User: The target is the glycine cleavage system H protein: MTTYYTKEHEWLRVDGDVATVGITAHAAEELGEIVFFEVTAQGAIKQGDSAAVVESVKAASDIYAPVNGEVVEANPALADDPSLINSAPEADGWMFTMRLADAAQLDDLLDAEAYKALIG

The starting nanobody, numbered sequentially along its chain, is: EVQLVESGGGLVQAGGSLGLSCSASGLTVSTNTMGWYRQAPGKQREFVARILGSGRLSYADTVKGRFTISRDNAKNTVYLQMNSLKPEDTAVYYCSSQRGISPEYWGQGTLVTVSS

Modelled complex:
């Protein structure tokens, strides 16, 4: 199981051909208190397409697909309590799962050290 | 190279209307979060309106009901329709784009002056 990151502050945790996606603690802190979350993609998605939206009291953002694939499941806990993204962004605050279409695209992504360097 | 070019600013009387445009190149308006911000003299730049790649809209409370953000994906252009303008709306208006949680690219700005 390997975790990858994007420059848009998504994390992708890969286990075989299925991955879990969310946003980093850094992104959750910058957004502030999250009050709304919705997975907007259904089925097939391409790398860089908007797959979900998140809104806080002060900002709103698309959540982009880190790689090509297919959305499998949205985290049902976020419908009732989107603030899980703030309290556990890289754990219970996961946003959706997806099946990978092109594992070579993982080479485009950052590892933990490169992401840590990105955010300083 | 990403470029955002605002147009449509000018002088308008209070109660009037004005439409702003933002032409984008080097990015696709339909997949980016596009926004309008404004900066009055001596003040910090503030959020006005946002349209997400998904189409979800957000507005600052001070402009809700008066301003409308929209986009034309075929022209790769974002618009801000401003109605019922007030002197407090006087500012330089900036178009922005982002793919993350905060704006990454900015236009040059277009001045809107609302006279009383």
């Amino acid at each position: 199981m390997t975790t990858y990151y994007t420059k848009e502050h998504e994390w992708l945790r890969v286990d075989g051909d299925v991955a879990t996606v969310g946003i980093t603690a850094h992104a959750a802190e910058e957004l502030g208190e999250i009050v709304f979350f919705e997975v907007t993609a259904q089925g097939a998605i391409k790398q860089g397409d908007s797959a979900a939206v998140v809104e806080s009291v002060k900002a709103a953002s698309d959540i982009y697909a880190p790689v090509n694939g297919e959305v499998v499941e949205a985290n049902p806990a976020l419908a009732d309590d989107p603030s899980l993204i703030n309290s556990a962004p890289e754990a219970d605050g996961w946003m959706f799962t997806m099946r990978l279409a092109d594992a070579a695209q993982l080479d485009d992504l950052l590892d933990a050290e490169a992401y840590k360097a990105l955010i300083g | 190279e990403v470029q955002l070019v605002e147009s449509g600013g000018g002088l308008v009387q209070a109660g009037g209307s004005l439409g702003l445009s933002c032409s984008a190149s080097g990015l696709t308006v339909s997949t980016n979060t596009m926004g309008w911000y404004r900066q009055a003299p001596g003040k910090q730049r503030e959020f006005v309106a946002r349209i997400l790649g998904s189409g979800r809209l957000s507005y600052a409370d001070t402009v809700k009901g008066r301003f409308t953000i929209s986009r034309d994906n075929a022209k790769n252009t974002v618009y801000l329709q401003m109605n019922s303008l007030k002197p407090e709306d006087t500012a330089v208006y900036y178009c922005s784009s982002q793919r993350g949680i905060s704006p990454e690219y900015w236009g040059q700005g277009t001045l809107v002056t609302v006279s009383s």

Expert: All structures and changes in binding discussed here come from computation, not from measurement.

User: The binder's Ser54, in CDR2, rests against the target's Thr40 and hydrogen-bonds through its backbone to Asp62. Is S54N predicted to bind more strongly or more weakly than the starting design?

Expert: More weakly, so the start remains our reference, the best design so far. With Asn54, no reliable bound arrangement emerges. The larger polar amide may fit poorly beside the target's Thr40.

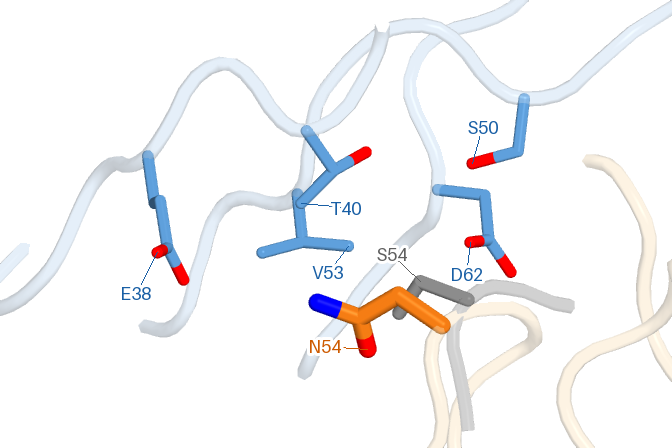
S54N near the target's Thr40, Val53 and Asp62, with the old side chain gray, the new one orange and target residues blue. Throughout, dashed lines are the polar contacts of just the one model drawn; the description keeps to bonds found in a majority of the models.

User: Next door, the binder's Gly53 also makes a backbone hydrogen bond to the target's Asp62. How would G53S change predicted engagement?

Expert: It leaves it about unchanged, and the reference stays. Ser53 keeps that bond, though the binder's Thr31 loses its backbone bond to the target's Tyr64. A small side chain seems tolerated here.

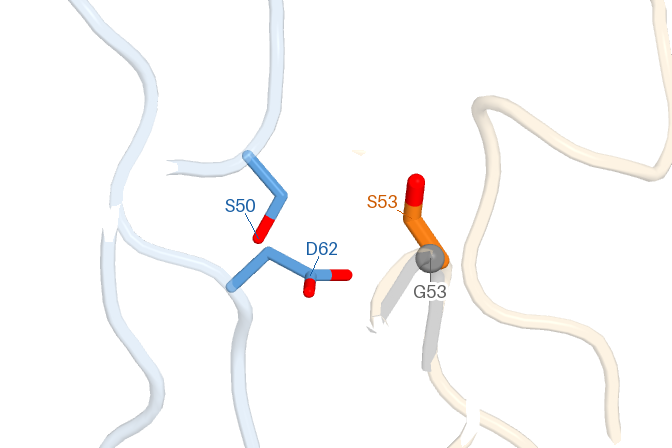
G53S beside the target's Ser50 and Asp62.

User: Back at the binder's Ser54, against the target's Thr40 and Asp62, is predicted binding impaired by S54A?

Expert: Not at all; it's enhanced, and this becomes the reference. Ala54 retains both the Thr40 contact and the backbone bond to Asp62. The hydroxyl is apparently dispensable, and a methyl group probably costs less to shield from water.

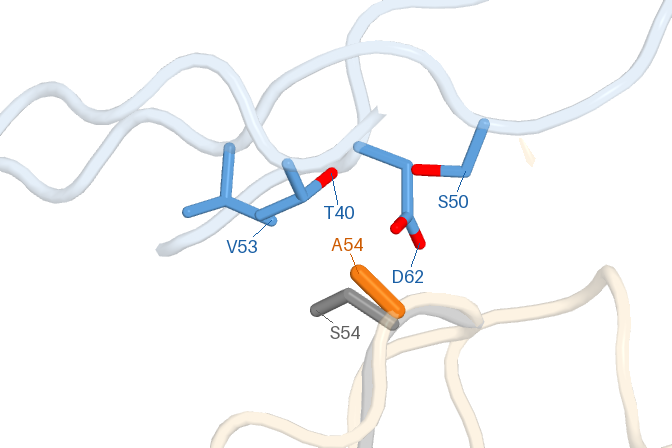
S54A among the target's Thr40, Ser50, Val53 and Asp62.

User: The binder's Thr33, in CDR1, hydrogen-bonds to the target's Asp62. Is T33A expected to bind more tightly than the reference?

Expert: Yes, the prediction is tighter binding, so the reference now carries S54A+T33A. Ala33 gives up the bond and only grazes the target's Asp62 and Tyr64. The contacts don't explain the gain, though a hydrogen bond need not repay the cost of stripping water from its partners.

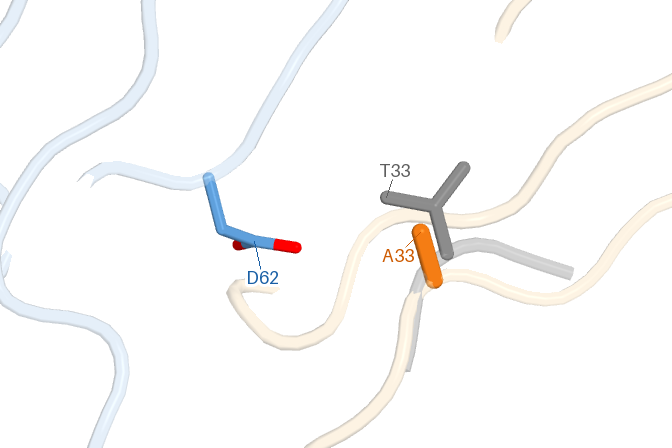
T33A next to the target's Asp62.

User: In CDR2, the binder's Leu52 lies against the target's Val53, Ala60, Ser61 and Asp62. What's the computed verdict on L52I?

Expert: Very unfavourable, with much weaker predicted binding. Ile52 keeps those contacts except Ser61. In CDR3, Ile101 reaches the target's His9, but Gln98 loses its hydrogen bond to the target's Ala60 backbone, and Gly100 its backbone bond to Ser61. Isoleucine branches closer to the main chain than leucine, which may shift how both loops sit.

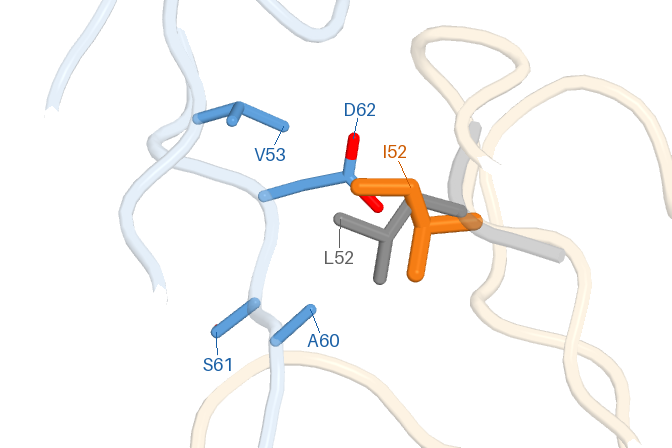
L52I with the target's Val53, Ala60, Ser61 and Asp62.

User: The binder's Ser58, also in CDR2, only brushes the target's Glu55 and Ala60. Does S58Y make a stronger or weaker binder in the predictions?

Expert: Weaker. Tyr58 leans against both residues and hydrogen-bonds to Glu55. The binder's Arg56 gains contact with the target's Val53 and a salt bridge to Glu38, while Ile101 trades the target's Ala27 for Ala59. However, the binder's Gln98 and Gly100 again lose their bonds to Ala60 and Ser61, suggesting that the ring gains its contacts at CDR3's expense.

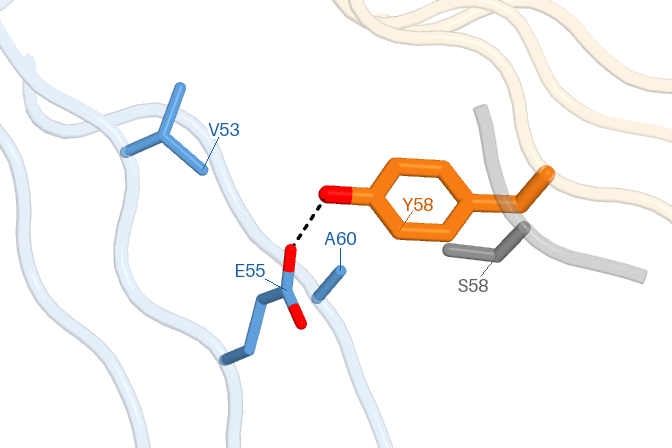
S58Y near the target's Val53, Glu55 and Ala60.

User: The binder's Ala54 touches the target's Thr40 and bonds through its backbone to Asp62. What would A54L do to modelled engagement?

Expert: It weakens it greatly, and the design is dropped. Leu54 yields no dependable placement on the target. Since polar asparagine and nonpolar leucine both fare poorly, size is the likely problem.

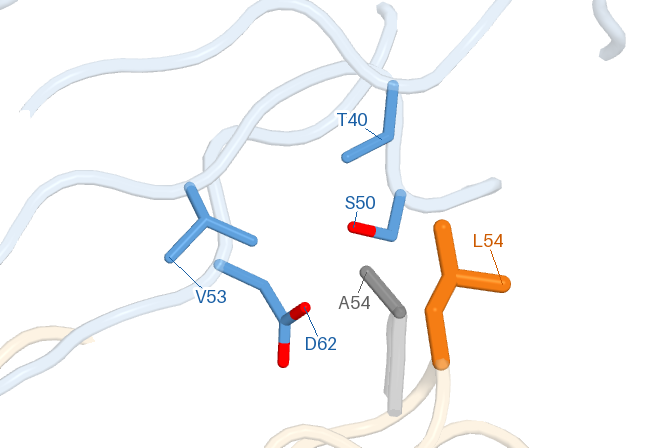
A54L with the target's Thr40, Ser50, Val53 and Asp62.

User: In CDR3, the binder's Gly100 forms a backbone hydrogen bond with the target's Ser61. Is binding expected to suffer with G100L?

Expert: Yes, severely. Leu100 touches the target's Ala27 and Leu31, but the Ser61 bond disappears, and the binder's Ile101 loses Ala27. The binder's Arg99 settles against the target's Glu8 while losing its bond to the Gly48 backbone. Glycine probably allows a close approach or loop shape that leucine cannot.

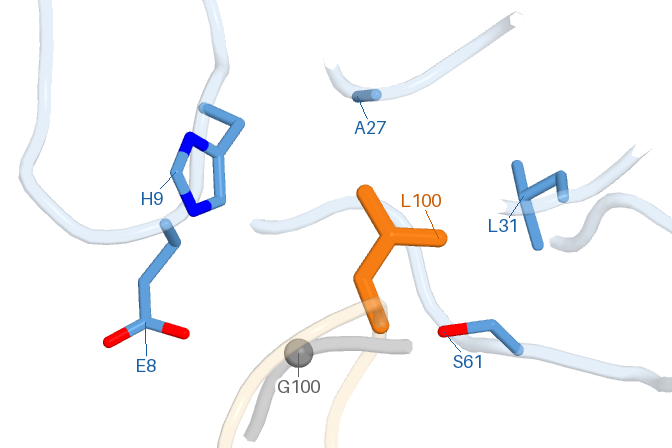
G100L among the target's Glu8, His9, Ala27, Leu31 and Ser61.

User: The binder's Thr31, in CDR1, has a backbone bond to the target's Tyr64, while Ala54 meets Thr40 and Asp62. Is T31K+A54T predicted to bind more tightly than the reference?

Expert: No; predicted binding is far weaker. Lys31 loses that bond and merely skims the target's Asp49 and Tyr64. Thr54 keeps alanine's contacts and adds the target's Val53, which the binder's Arg56 also picks up. The lost bond or crowding at position 54 could be responsible, but the swaps cannot be separated.

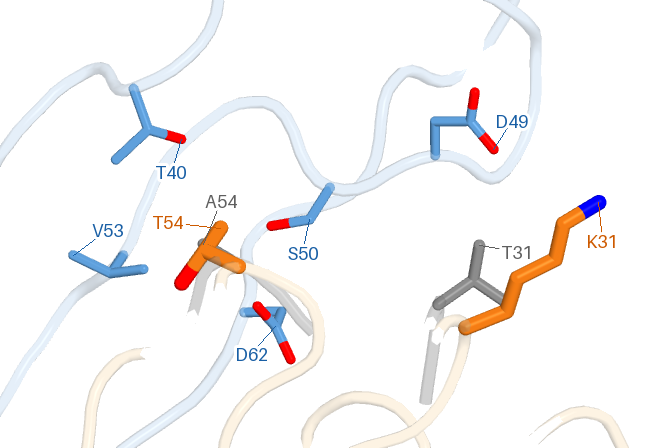
T31K+A54T with the target's Thr40, Asp49, Ser50, Val53 and Asp62.

User: The binder's Ile101, in CDR3, nestles against Ala27, Glu30 and Leu31 of a target helix. What's the verdict on I101F?

Expert: Neutral. Predicted binding is about unchanged, so isoleucine stays. Phe101 keeps those contacts and adds the target's His9 and Ser61. This patch seems to accept a larger hydrophobic group without rewarding it.

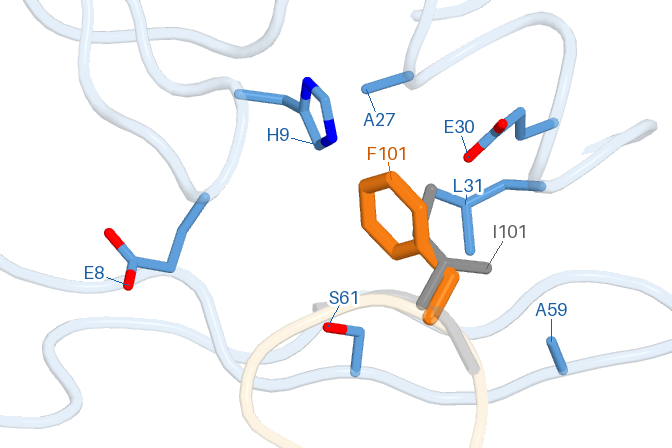
I101F with the target's His9, Ala27, Glu30, Leu31 and Ser61.

User: The binder's Arg99, in CDR3, forms a salt bridge with the target's Glu8, bonds to the Gly48 backbone and lies along Tyr64. Ile101 covers the target's helix. Is R99H+I101V a stronger or weaker binder by prediction?

Expert: Much weaker. His99 touches Glu8 and Tyr64 and hydrogen-bonds to the latter, but lacks the salt bridge and the Gly48 bond. Val101 keeps Glu30 and Leu31 but loses Ala27. Both side chains are shorter, and either could contribute to the decline.

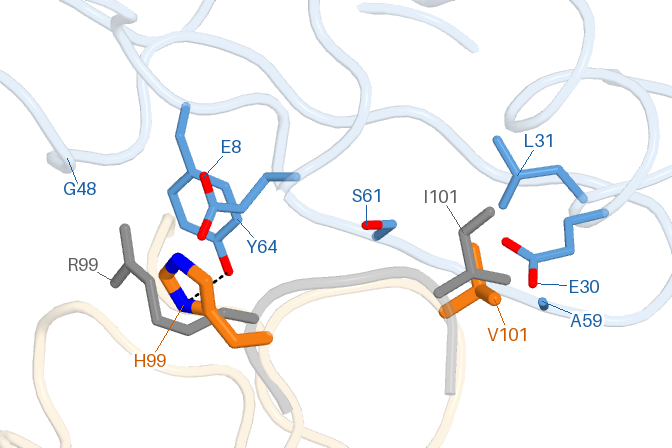
R99H+I101V with the target's Glu8, Glu30, Leu31, Gly48 and Tyr64.

User: Taking the binder's Arg99 alone, with its links to the target's Glu8, Gly48 and Tyr64, how would R99F affect engagement?

Expert: It is predicted to weaken it sharply. Phe99 holds no consistent contact with the target. This single swap suggests that the site depends on arginine's reach, positive charge and hydrogen-bond donors, which a phenyl ring cannot replace.

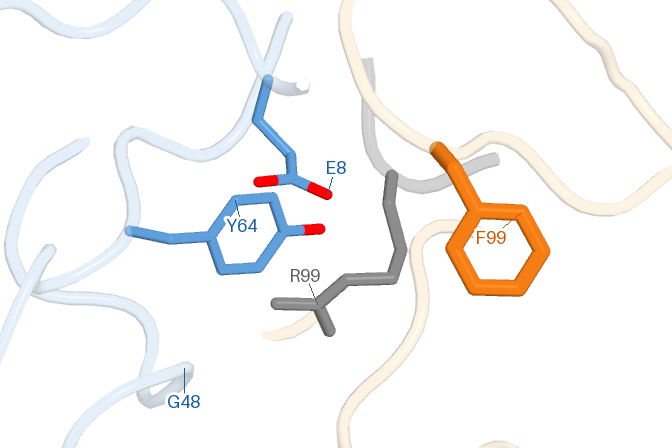
R99F near the target's Glu8, Gly48 and Tyr64.

User: The binder's Asn32, in CDR1, makes only glancing contact with the target's Tyr64, while Arg99 engages Glu8, Gly48 and Tyr64. Does N32D+R99N impair computed binding?

Expert: Yes, heavily, and the reference stands. No trustworthy complex is predicted. Removing a positive charge and adding a negative one plausibly suits this acidic surface poorly, though each swap's share is unknown.

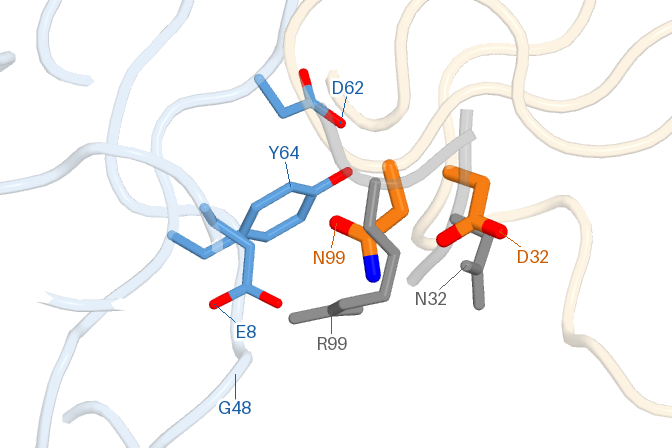
N32D+R99N with the target's Glu8, Gly48, Asp62 and Tyr64.

User: The binder's Gly53 bonds through its backbone to the target's Asp62, and Gln98 bonds to the backbone of the target's Ala60. Would G53A+Q98R bind more tightly than the reference?

Expert: Yes, it is predicted to, and both swaps join the reference. Ala53 and Arg98 preserve those bonds, while the binder's Arg99 now also rests against the target's Glu8, and Ile101 against His9. Alanine may steady CDR2, and arginine may complement the target's negative charge, but neither can be credited alone.

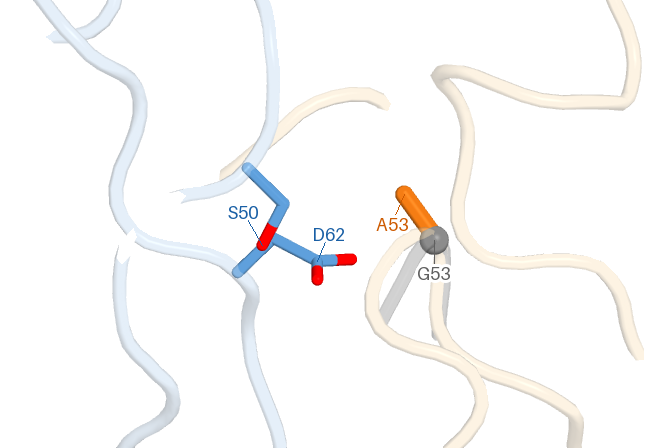
G53A beside the target's Ser50 and Asp62.

User: The binder's Ala53 and Ala54 both make backbone bonds to the target's Asp62, and Ala54 touches Thr40. What's the verdict on A53Q+A54S?

Expert: Strongly unfavourable, with far weaker predicted binding. Both backbone bonds survive. Gln53 reaches the target's Ser50 and Tyr64 and bonds to the Gly48 backbone, while Ser54 adds a bond to Asp62 but leaves Thr40. The binder's Leu52 gains contact with Asp62, and Gly100 gains a backbone bond to Tyr64 as Thr31 loses its own. The added polar contacts may not offset the cost of burying and accommodating these groups.

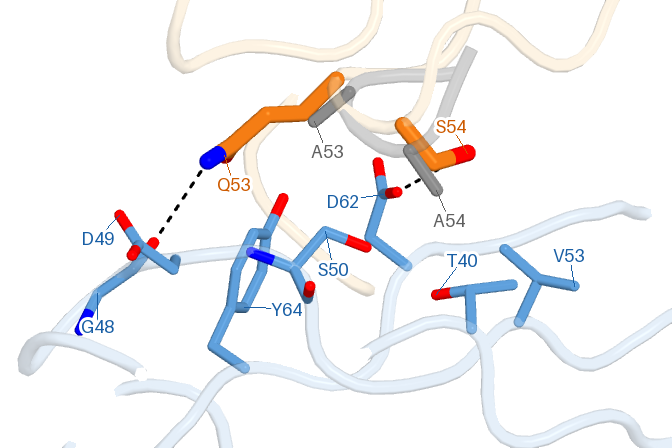
A53Q+A54S with the target's Thr40, Gly48, Ser50, Asp62 and Tyr64.

User: And A54S alone, where the binder's alanine meets the target's Thr40 and Asp62: stronger or weaker than the reference?

Expert: Weaker in the prediction, so alanine stays. Ser54 keeps both contacts, again suggesting that the hydroxyl itself is a burden. The decline is smaller than with A53Q+A54S, which implies that Gln53 adds a penalty in that pair.

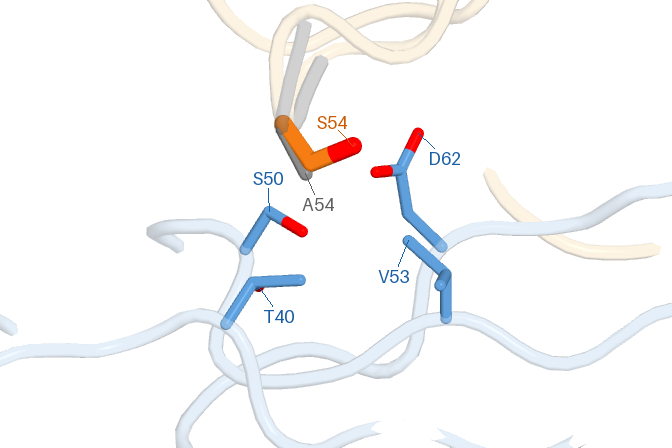
A54S among the target's Thr40, Ser50, Val53 and Asp62.

User: Which design is best overall, and what does this target want from a binder?

Expert: The best carries T33A+G53A+S54A+Q98R and is predicted to bind far better than the start, with a confidently modelled interface. Its sequence is: EVQLVESGGGLVQAGGSLGLSCSASGLTVSTNAMGWYRQAPGKQREFVARILAAGRLSYADTVKGRFTISRDNAKNTVYLQMNSLKPEDTAVYYCSSRRGISPEYWGQGTLVTVSS

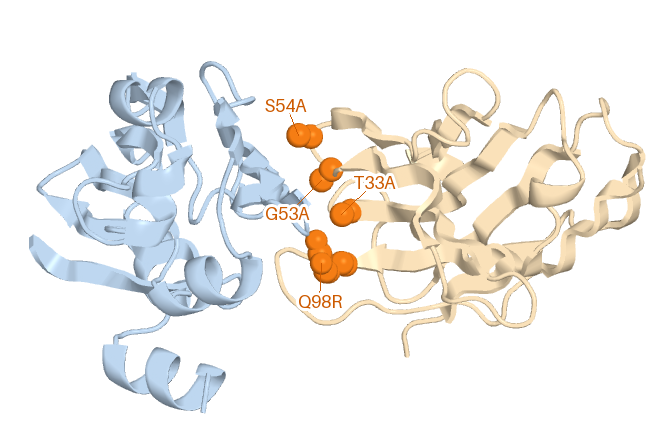
The whole final complex, with the target pale blue, the binder pale orange and side chains that differ from the start as orange spheres.

In CDR2, the predictions favour small residues at 53 and 54, whose backbones bond to the target's Asp62. Alanine does best among those tried at 54, beside the target's Thr40. Leucine is preferred over isoleucine at 52, against the target's Val53, Ala60 and Ser61. The binder's Arg50 meets Ala60, and Arg56 lies over Phe36 and Val53 and pairs with Glu55, though neither arginine is varied. In CDR1, alanine is favoured over threonine at 33, and Thr31 keeps its backbone bond to the target's Tyr64.

In CDR3, they favour arginine at 99 for the target's Glu8, Gly48 and Tyr64, glycine at 100 for the bond to Ser61, and a sizeable hydrophobic residue, isoleucine or phenylalanine, at 101 against the helix. Arg98, which bonds to the target's Ala60 backbone, is supported only together with Ala53.

They disfavour replacing the binder's Arg99, putting bulk at 54, 58 or 100, and probably a long side chain at 53. Extra contacts alone are a poor guide: the predictions favour a close fit that preserves the backbone hydrogen bonds along the target's Ala60, Ser61 and Asp62.